# Substitutions in a minibinder against a bacterial mobilization protein

The target is a mobilization protein from Gammaproteobacteria, or possibly one domain of it. Its binding site is a largely hydrophobic surface formed by two helices and the loop between them.

Target sequence: MEKNKTTQIQFRVSEQEKAEIREKAKSLNLKLSEYILSLHKRKTLPIPPSNIERQQLQQVAHIGNTLNQLLAIVQSGKVPDSEEMQLVIKAISLFIKLHELKR

The binder has 78 residues and meets this surface mainly through its second and third helices.

Starting design: SAEEFEREMRALLEEAKRIVDSIEDPVARFTAEQILNVLTQLFEAIAGNPSAPDSVRRQLVRATKLFVRAARARYDSQ

This is the structural model for those sequences.
């Protein structure tokens, strides 16, 4: 099925690690090399935040900008007018959208 | 009346804090805490100003009810 494999990777493990890895590969009906390559393909190592996590942080920043406008009005000692109060509704709506609420 | 506004808002904000404190997702909790902080500061500013229009008081109550309802539906199964 696969093309030629012309190189190899070598590394040292303890006897216990060797036995555990062999047992796991066997339980999955995989050759040792197939098992190790399957882990690589699954990207099981710690990685930077996903695109989804980054998008969530960007939406938090957008909500924060809306909230900062409201806080500036309050900190100036003024009572917000009716149009400025709509910013509160906007912030709540963005919170709902951020978490994909369907209720 | 101003007394009804303050009583209702304090009850809503206490309920909102209970729900927000129960949120496990750190992004959702942080965001909800920021909204709750703004609602609390708006309440204090409006309650402390006798000249605040009743329409603004009602808008704050409505907005706070919306927040509590949305947070309860998502994060509270009581």
């Amino acid at each position: 099925m696969e093309k030629n494999k012309t190189t190899q990777i070598q590394f040292r493990v303890s006897e216990q690690e060797k036995a555990e890895i062999r047992e796991k590969a066997k339980s999955l009906n995989l050759k040792l090399s197939e098992y190790i390559l399957s882990l690589h393909k699954r990207k099981t190592l710690p990685i930077p935040p996903s695109n989804i996590e980054r998008q969530q942080l960007q939406q938090v920043a957008h909500i924060g900008n809306t909230l900062n406008q409201l806080l500036a009005i309050v900190q100036s000692g003024k009572v917000p007018d009716s149009e400025e109060m709509q910013l509160v509704i906007k912030a709540i709506s963005l919170f709902i959208k951020l978490h994909e609420l369907k209720r | 009346s101003a007394e009804e506004f303050e009583r209702e808002m304090r009850a809503l904000l206490e309920e909102a804090k209970r729900i927000v404190d129960s949120i496990e997702d750190p992004v959702a909790r942080f965001t909800a805490e920021q909204i709750l902080n703004v609602l609390t500061q708006l309440f204090e500013a409006i309650a402390g100003n006798p000249s605040a229009p009743d329409s603004v008081r009602r808008q704050l109550v409505r907005a706070t009810k919306l927040f509590v309802r949305a947070a309860r539906a998502r994060y509270d199964s009581q």

All structures and outcomes here come from computer prediction, and none is measured at the bench. Each round alters the incumbent, the best binder design so far.

## 1. Asn49 to Leu

Binder Asn49 sits in a loop and rests against target Val79. Versus the starting design, the Leu variant is predicted to be a far weaker binder. It has no reliable modelled position on the target, so contacts cannot explain the loss. Asn49 stays.

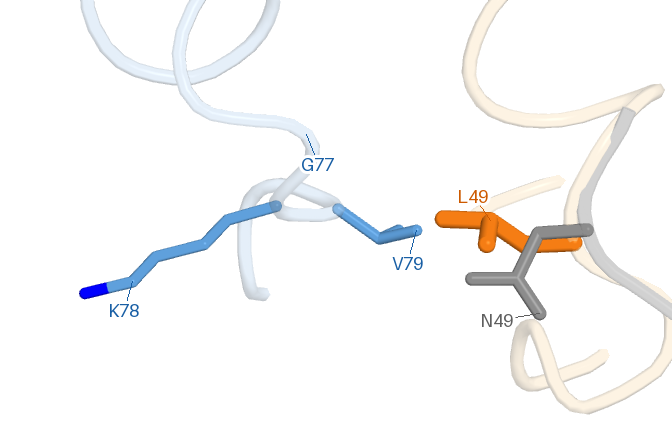
Asn49 to Leu, with the old side chain gray, the new one orange, and target Gly77, Lys78 and Val79 blue. In every panel, a dashed line is a polar contact in that particular model; the discussion ignores those that don't recur across predictions.

## 2. Phe30 to Trp, Thr31 to Asn, Leu42 to His

On binder helix 2, Phe30 has no steady contact, Thr31 touches target Ile63 and Phe95, and Leu42 meets target Val74 and Pro80. For this variant, the computed interface binds far worse, and the set is dropped. No dependable complex emerges. Polar groups at hydrophobic contacts may be responsible, but the three effects cannot be separated.

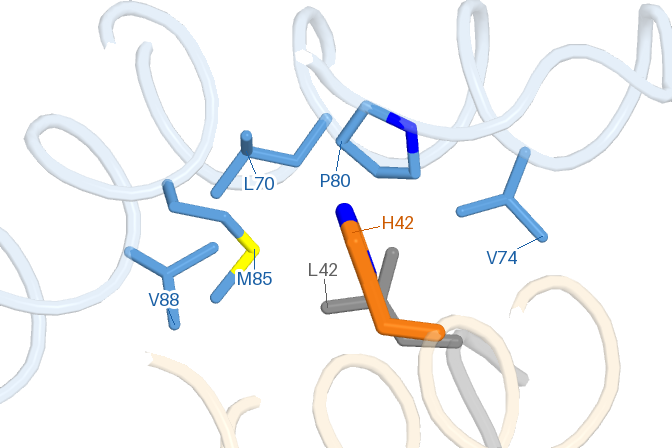
Leu42 to His, with target Leu70, Val74, Pro80, Met85 and Val88.

## 3. Arg74 to Val

Arg74, on binder helix 3, lies against target His99 and hydrogen-bonds to its backbone. Val leaves the predicted hold far tighter, and this variant becomes the incumbent. Val74 gives up the hydrogen bond but touches target His99 and Phe95, and binder Ala70 also gains Phe95. A compact nonpolar side chain probably lets the helix settle against the aromatic ring.

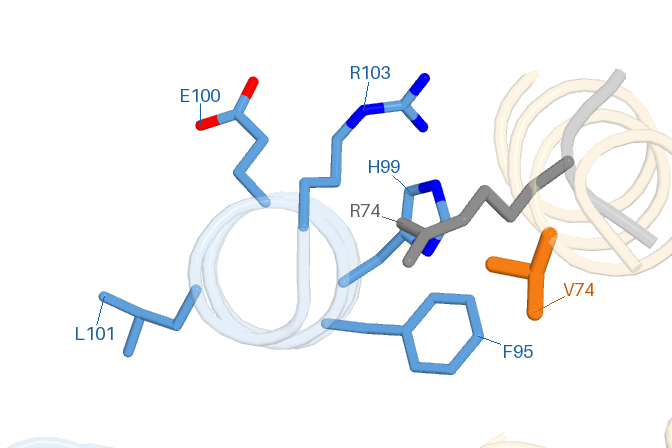
Arg74 to Val, with target residues including Phe95 and His99.

## 4. Val27 to Leu

Val27, early in binder helix 2, only grazes target Val60 and Leu98. With Leu, the expected hold is neither tighter nor looser. Leu27 makes fuller contact with target Val60 while binder Phe67 loses target Phe95, perhaps an even trade. The incumbent keeps Val27.

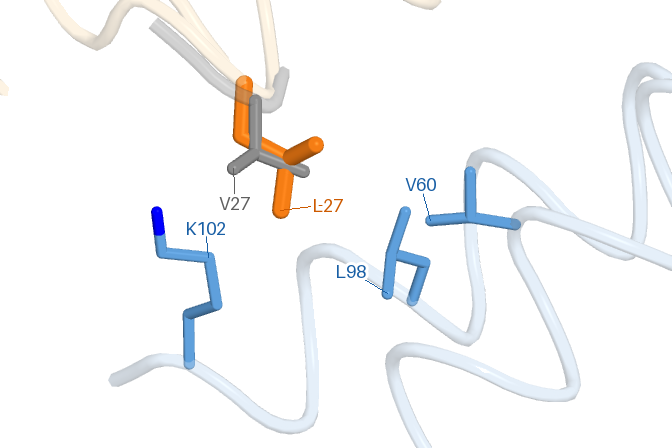
Val27 to Leu, with target Val60, Leu98 and Lys102.

## 5. Ala52 to Ile

Binder loop residue Ala52 touches target Val79. Versus the incumbent, the Ile variant is predicted to bind far more weakly. Ile52 still meets Val79, but binder Asn49 loses that contact and binder Phe67 loses target Phe95. The branched side chain may crowd the loop, and Ala52 stays.

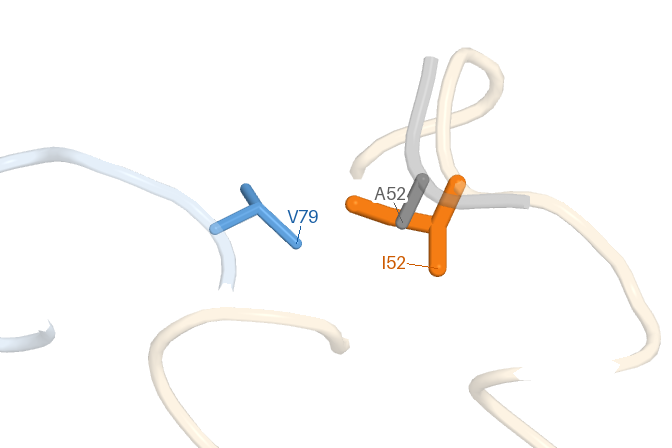
Ala52 to Ile, with target Val79.

## 6. Phe67 to Met

Phe67, on binder helix 3, contacts target Ile92 and Phe95. For the Met variant, the modelled interface binds about as well. Met keeps both partners, and binder Ser77 gains a hydrogen bond to target His99. An aromatic ring seems dispensable here, though the incumbent retains Phe67.

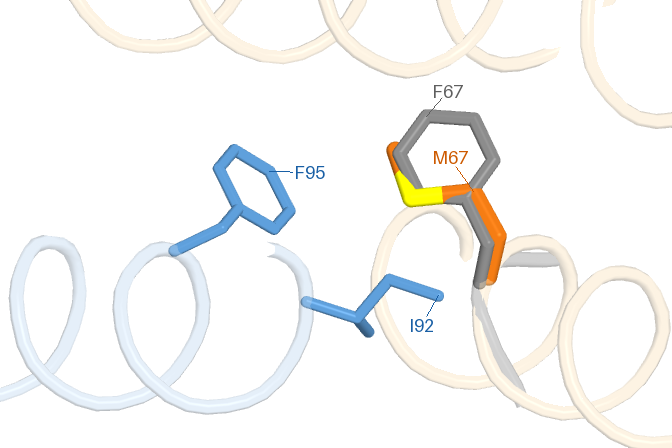
Phe67 to Met, with target Ile92 and Phe95.

## 7. Gln59 to Phe

Gln59, on binder helix 3, touches target Met85 and hydrogen-bonds to the side chain and backbone of target Ser82. Phe leaves the predicted hold looser, so Gln59 stays. The ring meets target Met85, Gln86 and Ile89, with small contact shifts elsewhere. This packing probably fails to repay the lost hydrogen bonds.

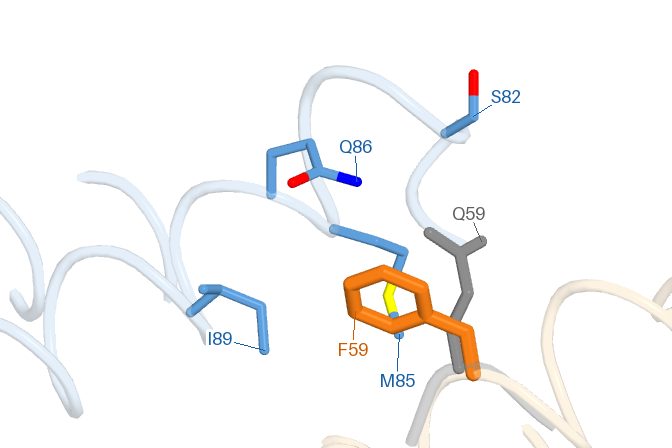
Gln59 to Phe, with target Ser82, Met85, Gln86 and Ile89.

## 8. Ala28 to Leu

Ala28, on binder helix 2, scarcely reaches target Phe95. The computed effect of Leu is a tighter hold, and it joins the incumbent. Leu28 contacts target Phe95, Leu98, His99 and Lys102, while binder Ser77 gains a hydrogen bond to His99. Leucine appears to fill space that a methyl group leaves empty.

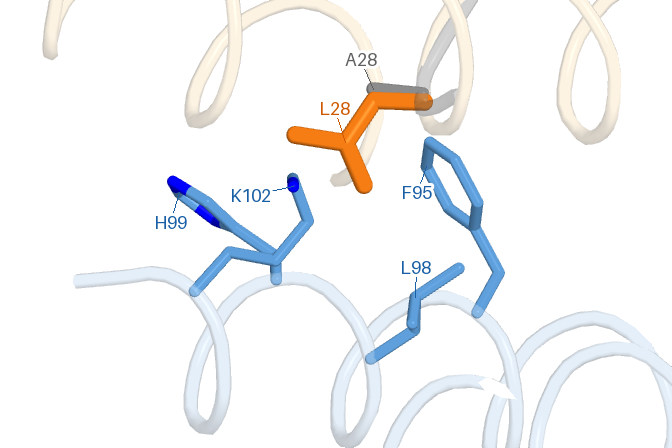
Ala28 to Leu, with target Phe95, Leu98, His99 and Lys102.

## 9. Ile46 to Met, Ala52 to Met, Ser77 to Asn

Binder Ile46 (helix 2) and Ala52 (loop) brush target Val79, while Ser77 (helix 3) hydrogen-bonds to target His99. Versus the incumbent, this variant is predicted to be the weaker binder and is set aside. Met46 meets target Met85, Met52 meets Val79, and Asn77 touches His99 without the bond. That loss may matter, as may binder Leu42 and Asn49 leaving the target loop, but no single substitution can be blamed.

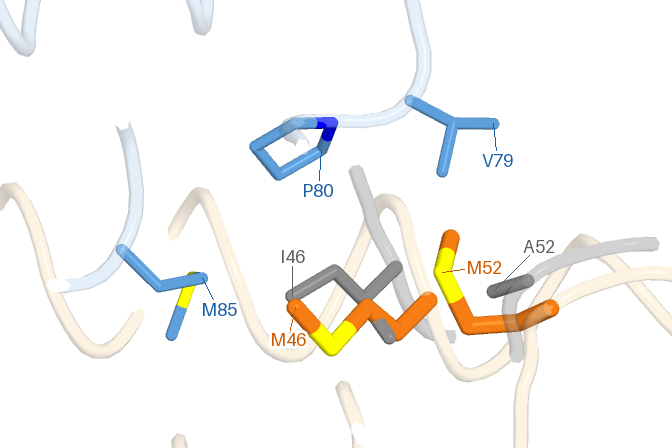
Ile46 to Met and Ala52 to Met, with target Val79, Pro80 and Met85.

## 10. Val56 to Arg

Val56, on binder helix 3, rests on target Met85. For the Arg variant, the computed interface binds much the same, so Val56 stays. Arg keeps Met85, reaches target Asp81 and Ser82, and hydrogen-bonds to the backbone of target Pro80. The cost of ordering a long, charged side chain may cancel these gains.

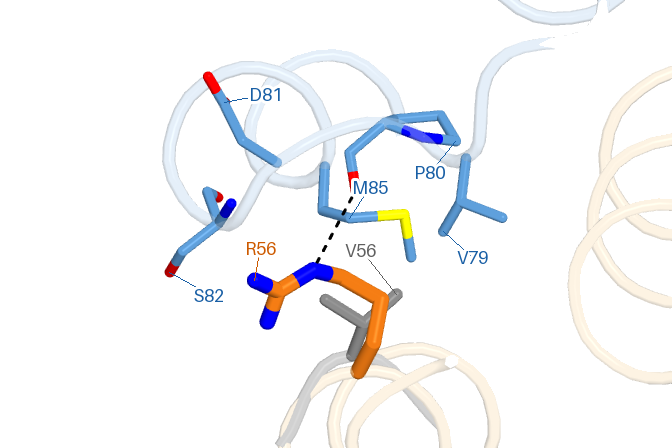
Val56 to Arg, with target Pro80, Asp81, Ser82 and Met85.

## 11. Leu28 to Tyr

Binder Leu28 sits among target Phe95, Leu98, His99 and Lys102. Tyr leaves the expected hold looser, and Leu28 is retained. Tyr28 loses Phe95, and binder Asp25 no longer packs against Lys102. The space seems better suited to a medium aliphatic side chain than to a long, rigid ring.

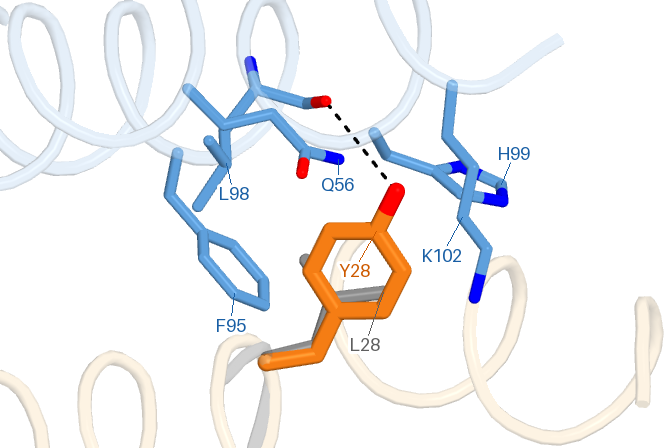
Leu28 to Tyr, with target Gln56, Phe95, Leu98, His99 and Lys102.

## 12. Ile46 to Arg

Binder Ile46 makes only glancing contact with target Val79. The predicted effect of Arg is a far looser hold, so Ile46 stays. Arg nevertheless touches target Val79 and Pro80, hydrogen-bonds to the target's Lys78 backbone and forms a salt bridge with its Glu84. Binder Ile35 and Val38 lose target Ile63 and Leu67 respectively, suggesting that helix 2 shifts unfavorably despite gaining other contacts.

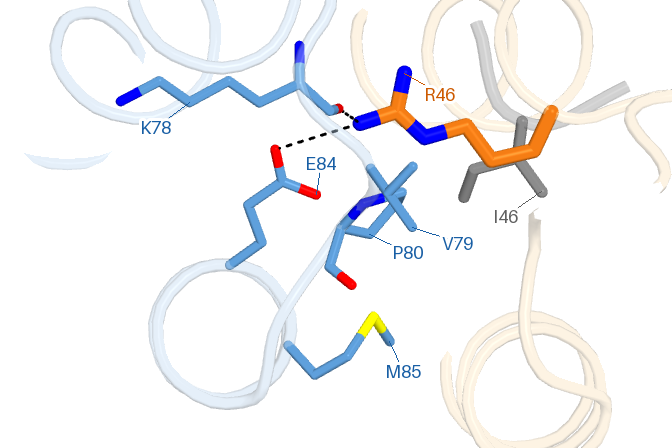
Ile46 to Arg, with target Lys78, Val79, Pro80 and Glu84.

## 13. Leu28 to Ile, Leu66 to Gly, Ala73 to Leu

Binder Leu28 fills the space beside target Phe95. On helix 3, Leu66 contacts target Ile92 and Ala73 skims target His99. Versus the incumbent, this variant is modelled as the weaker binder and is dropped. Ile28 keeps leucine's partners, Gly66 nearly loses Ile92, and Leu73 remains marginal. Glycine removes packing and can destabilize helices, a plausible cause that this round does not isolate.

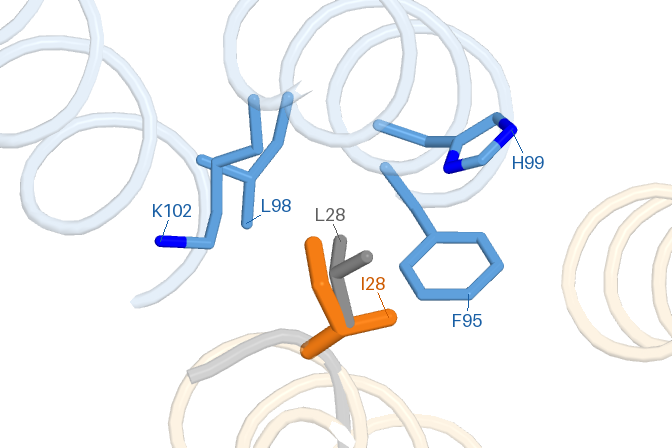
Leu28 to Ile, with target Phe95, Leu98, His99 and Lys102.

## 14. Val27 to Leu, Thr31 to Ser, Val56 to Arg

Binder Val27 grazes target Val60, Leu98 and Lys102, Thr31 touches target Phe95 and Leu98, and Val56 meets target Met85. For this variant, the predicted interface binds better, and all three substitutions enter the incumbent. Leu27 contacts target Leu57 and Val60, Ser31 keeps Phe95, and Arg56 spans target Val79, Asp81, Ser82 and Met85. Binder Phe30 and Ile35 gain contacts, while binder Ala63 and Phe67 lose some.

Leu27 and Arg56 are each neutral alone on earlier incumbents. The smaller Ser31 may let helix 2 sit closer, or the gain may need the combination.

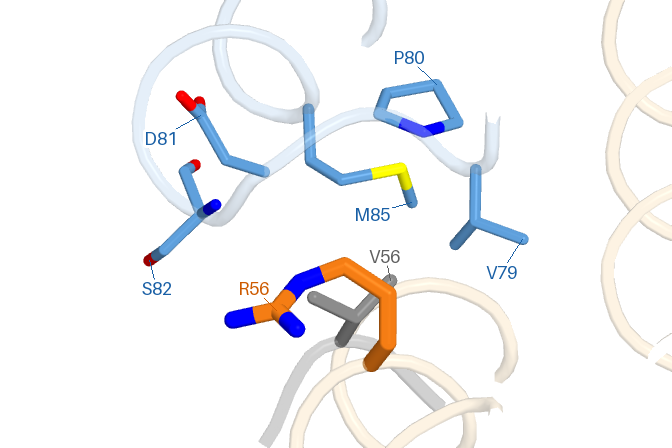
Val56 to Arg, with target Val79, Asp81, Ser82 and Met85.

## 15. Phe67 to Tyr

Binder Phe67 now rests on target Ile92 alone. Tyr leaves the computed hold about as it was, and Phe67 stays. The ring keeps Ile92, while target Val88 trades binder Leu39 and Leu42 for binder Ala63. The hydroxyl appears to be tolerated without adding anything.

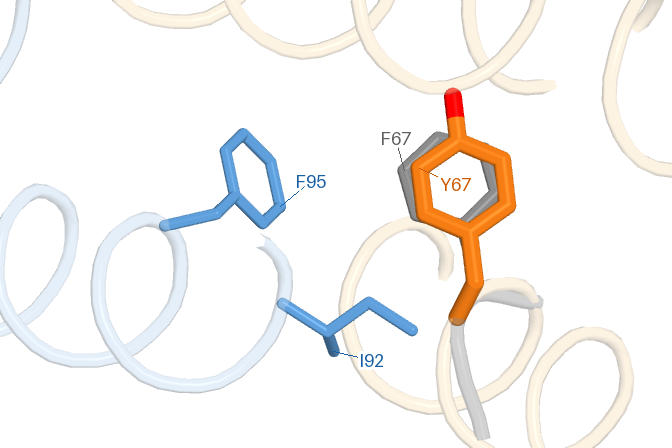
Phe67 to Tyr, with target Ile92 and Phe95.

## 16. Asn49 to Tyr

Binder Asn49 still lies against target Val79. With Tyr, the predicted hold is neither tighter nor looser, and Asn49 stays. Tyr keeps the same contact. Bulk alone therefore seems not to explain the Leu result in round 1, although the surrounding design now differs.

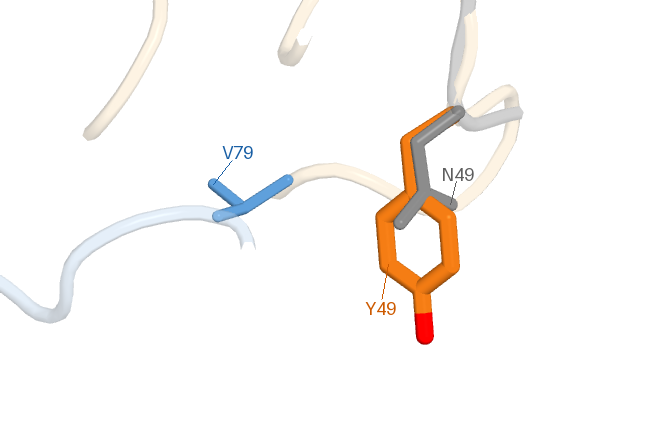
Asn49 to Tyr, with target Val79.

## 17. Asp25 to Glu

Binder loop residue Asp25 forms a salt bridge with target Lys102. Versus the incumbent, the Glu variant is expected to be an equally good binder. The bridge persists and binder Phe67 regains target Phe95. Either acid apparently reaches the lysine, and Asp25 is retained.

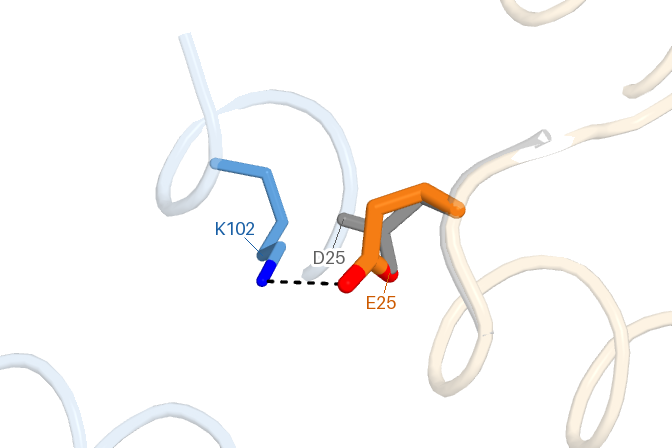
Asp25 to Glu, with target Lys102.

## 18. Val38 to Phe, Gln41 to Phe, Ala45 to Ile

On binder helix 2, Val38 contacts target Leu67, Leu70 and Leu71, while Gln41 and Ala45 skim the area around target Val74. For this variant, the modelled interface binds about the same, and the incumbent stands. All three new side chains reach Val74, and Ile45 also meets target Gly77 and Val79. Binder Ile35 and Leu42 lose target Leu67 and Leu70 respectively, so the added bulk may simply redistribute packing.

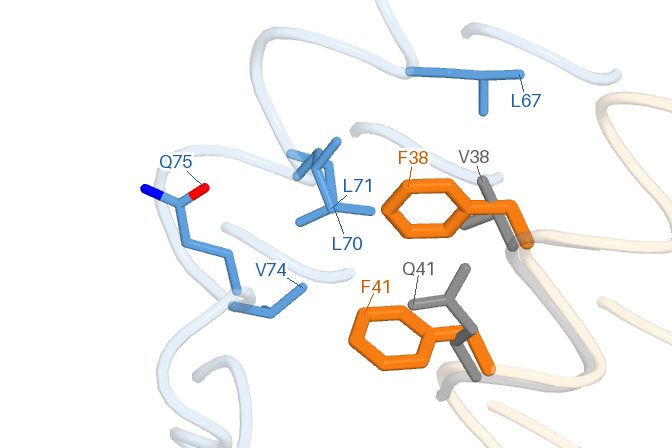
Val38 to Phe and Gln41 to Phe, with target Leu67, Leu70, Leu71, Val74 and Gln75.

## The final design and what the target favors

The best design is that of round 14, predicted to bind far better than the start. It carries Val27 to Leu, Ala28 to Leu, Thr31 to Ser, Val56 to Arg and Arg74 to Val.

Final sequence: SAEEFEREMRALLEEAKRIVDSIEDPLLRFSAEQILNVLTQLFEAIAGNPSAPDSRRRQLVRATKLFVRAARAVYDSQ

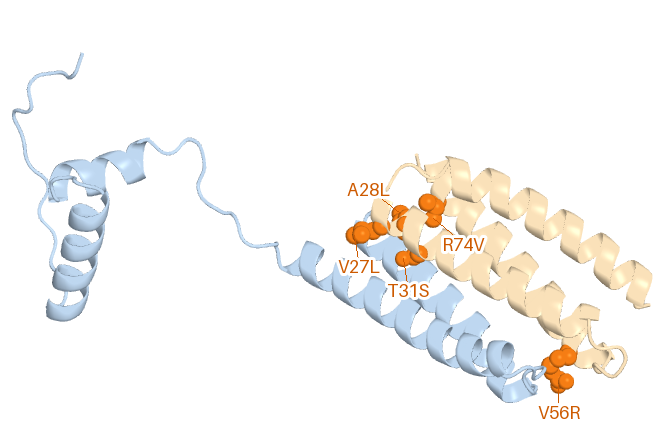
The final complex, with the target pale blue, the binder pale orange, and side chains that differ from the start as orange spheres.

The predictions favor well-fitted aliphatic side chains around target Phe95 and His99, most clearly Leu at binder position 28 and Val at 74. Binder Ile35, Val38, Leu39 and Leu42 cover the hydrophobic middle of the site, supported by Leu60, Leu66 and Ala70 on helix 3. Binder position 67 accepts Phe, Met or Tyr, and Leu27, Ser31 and Arg56 are favored as a set.

At the edges, the favored design pairs binder Gln59 with target Ser82, Ser77 with target His99, and an acid at position 25 with target Lys102. In the binder, the predictions argue against Arg at 46 or 74, Tyr at 28, Leu at 49, Ile at 52 and Phe at 59. Less certainly, they also disfavor His at 42 and Gly at 66, each tried only in combination. Extra contacts alone are a poor guide, especially when they displace existing packing or hydrogen bonds.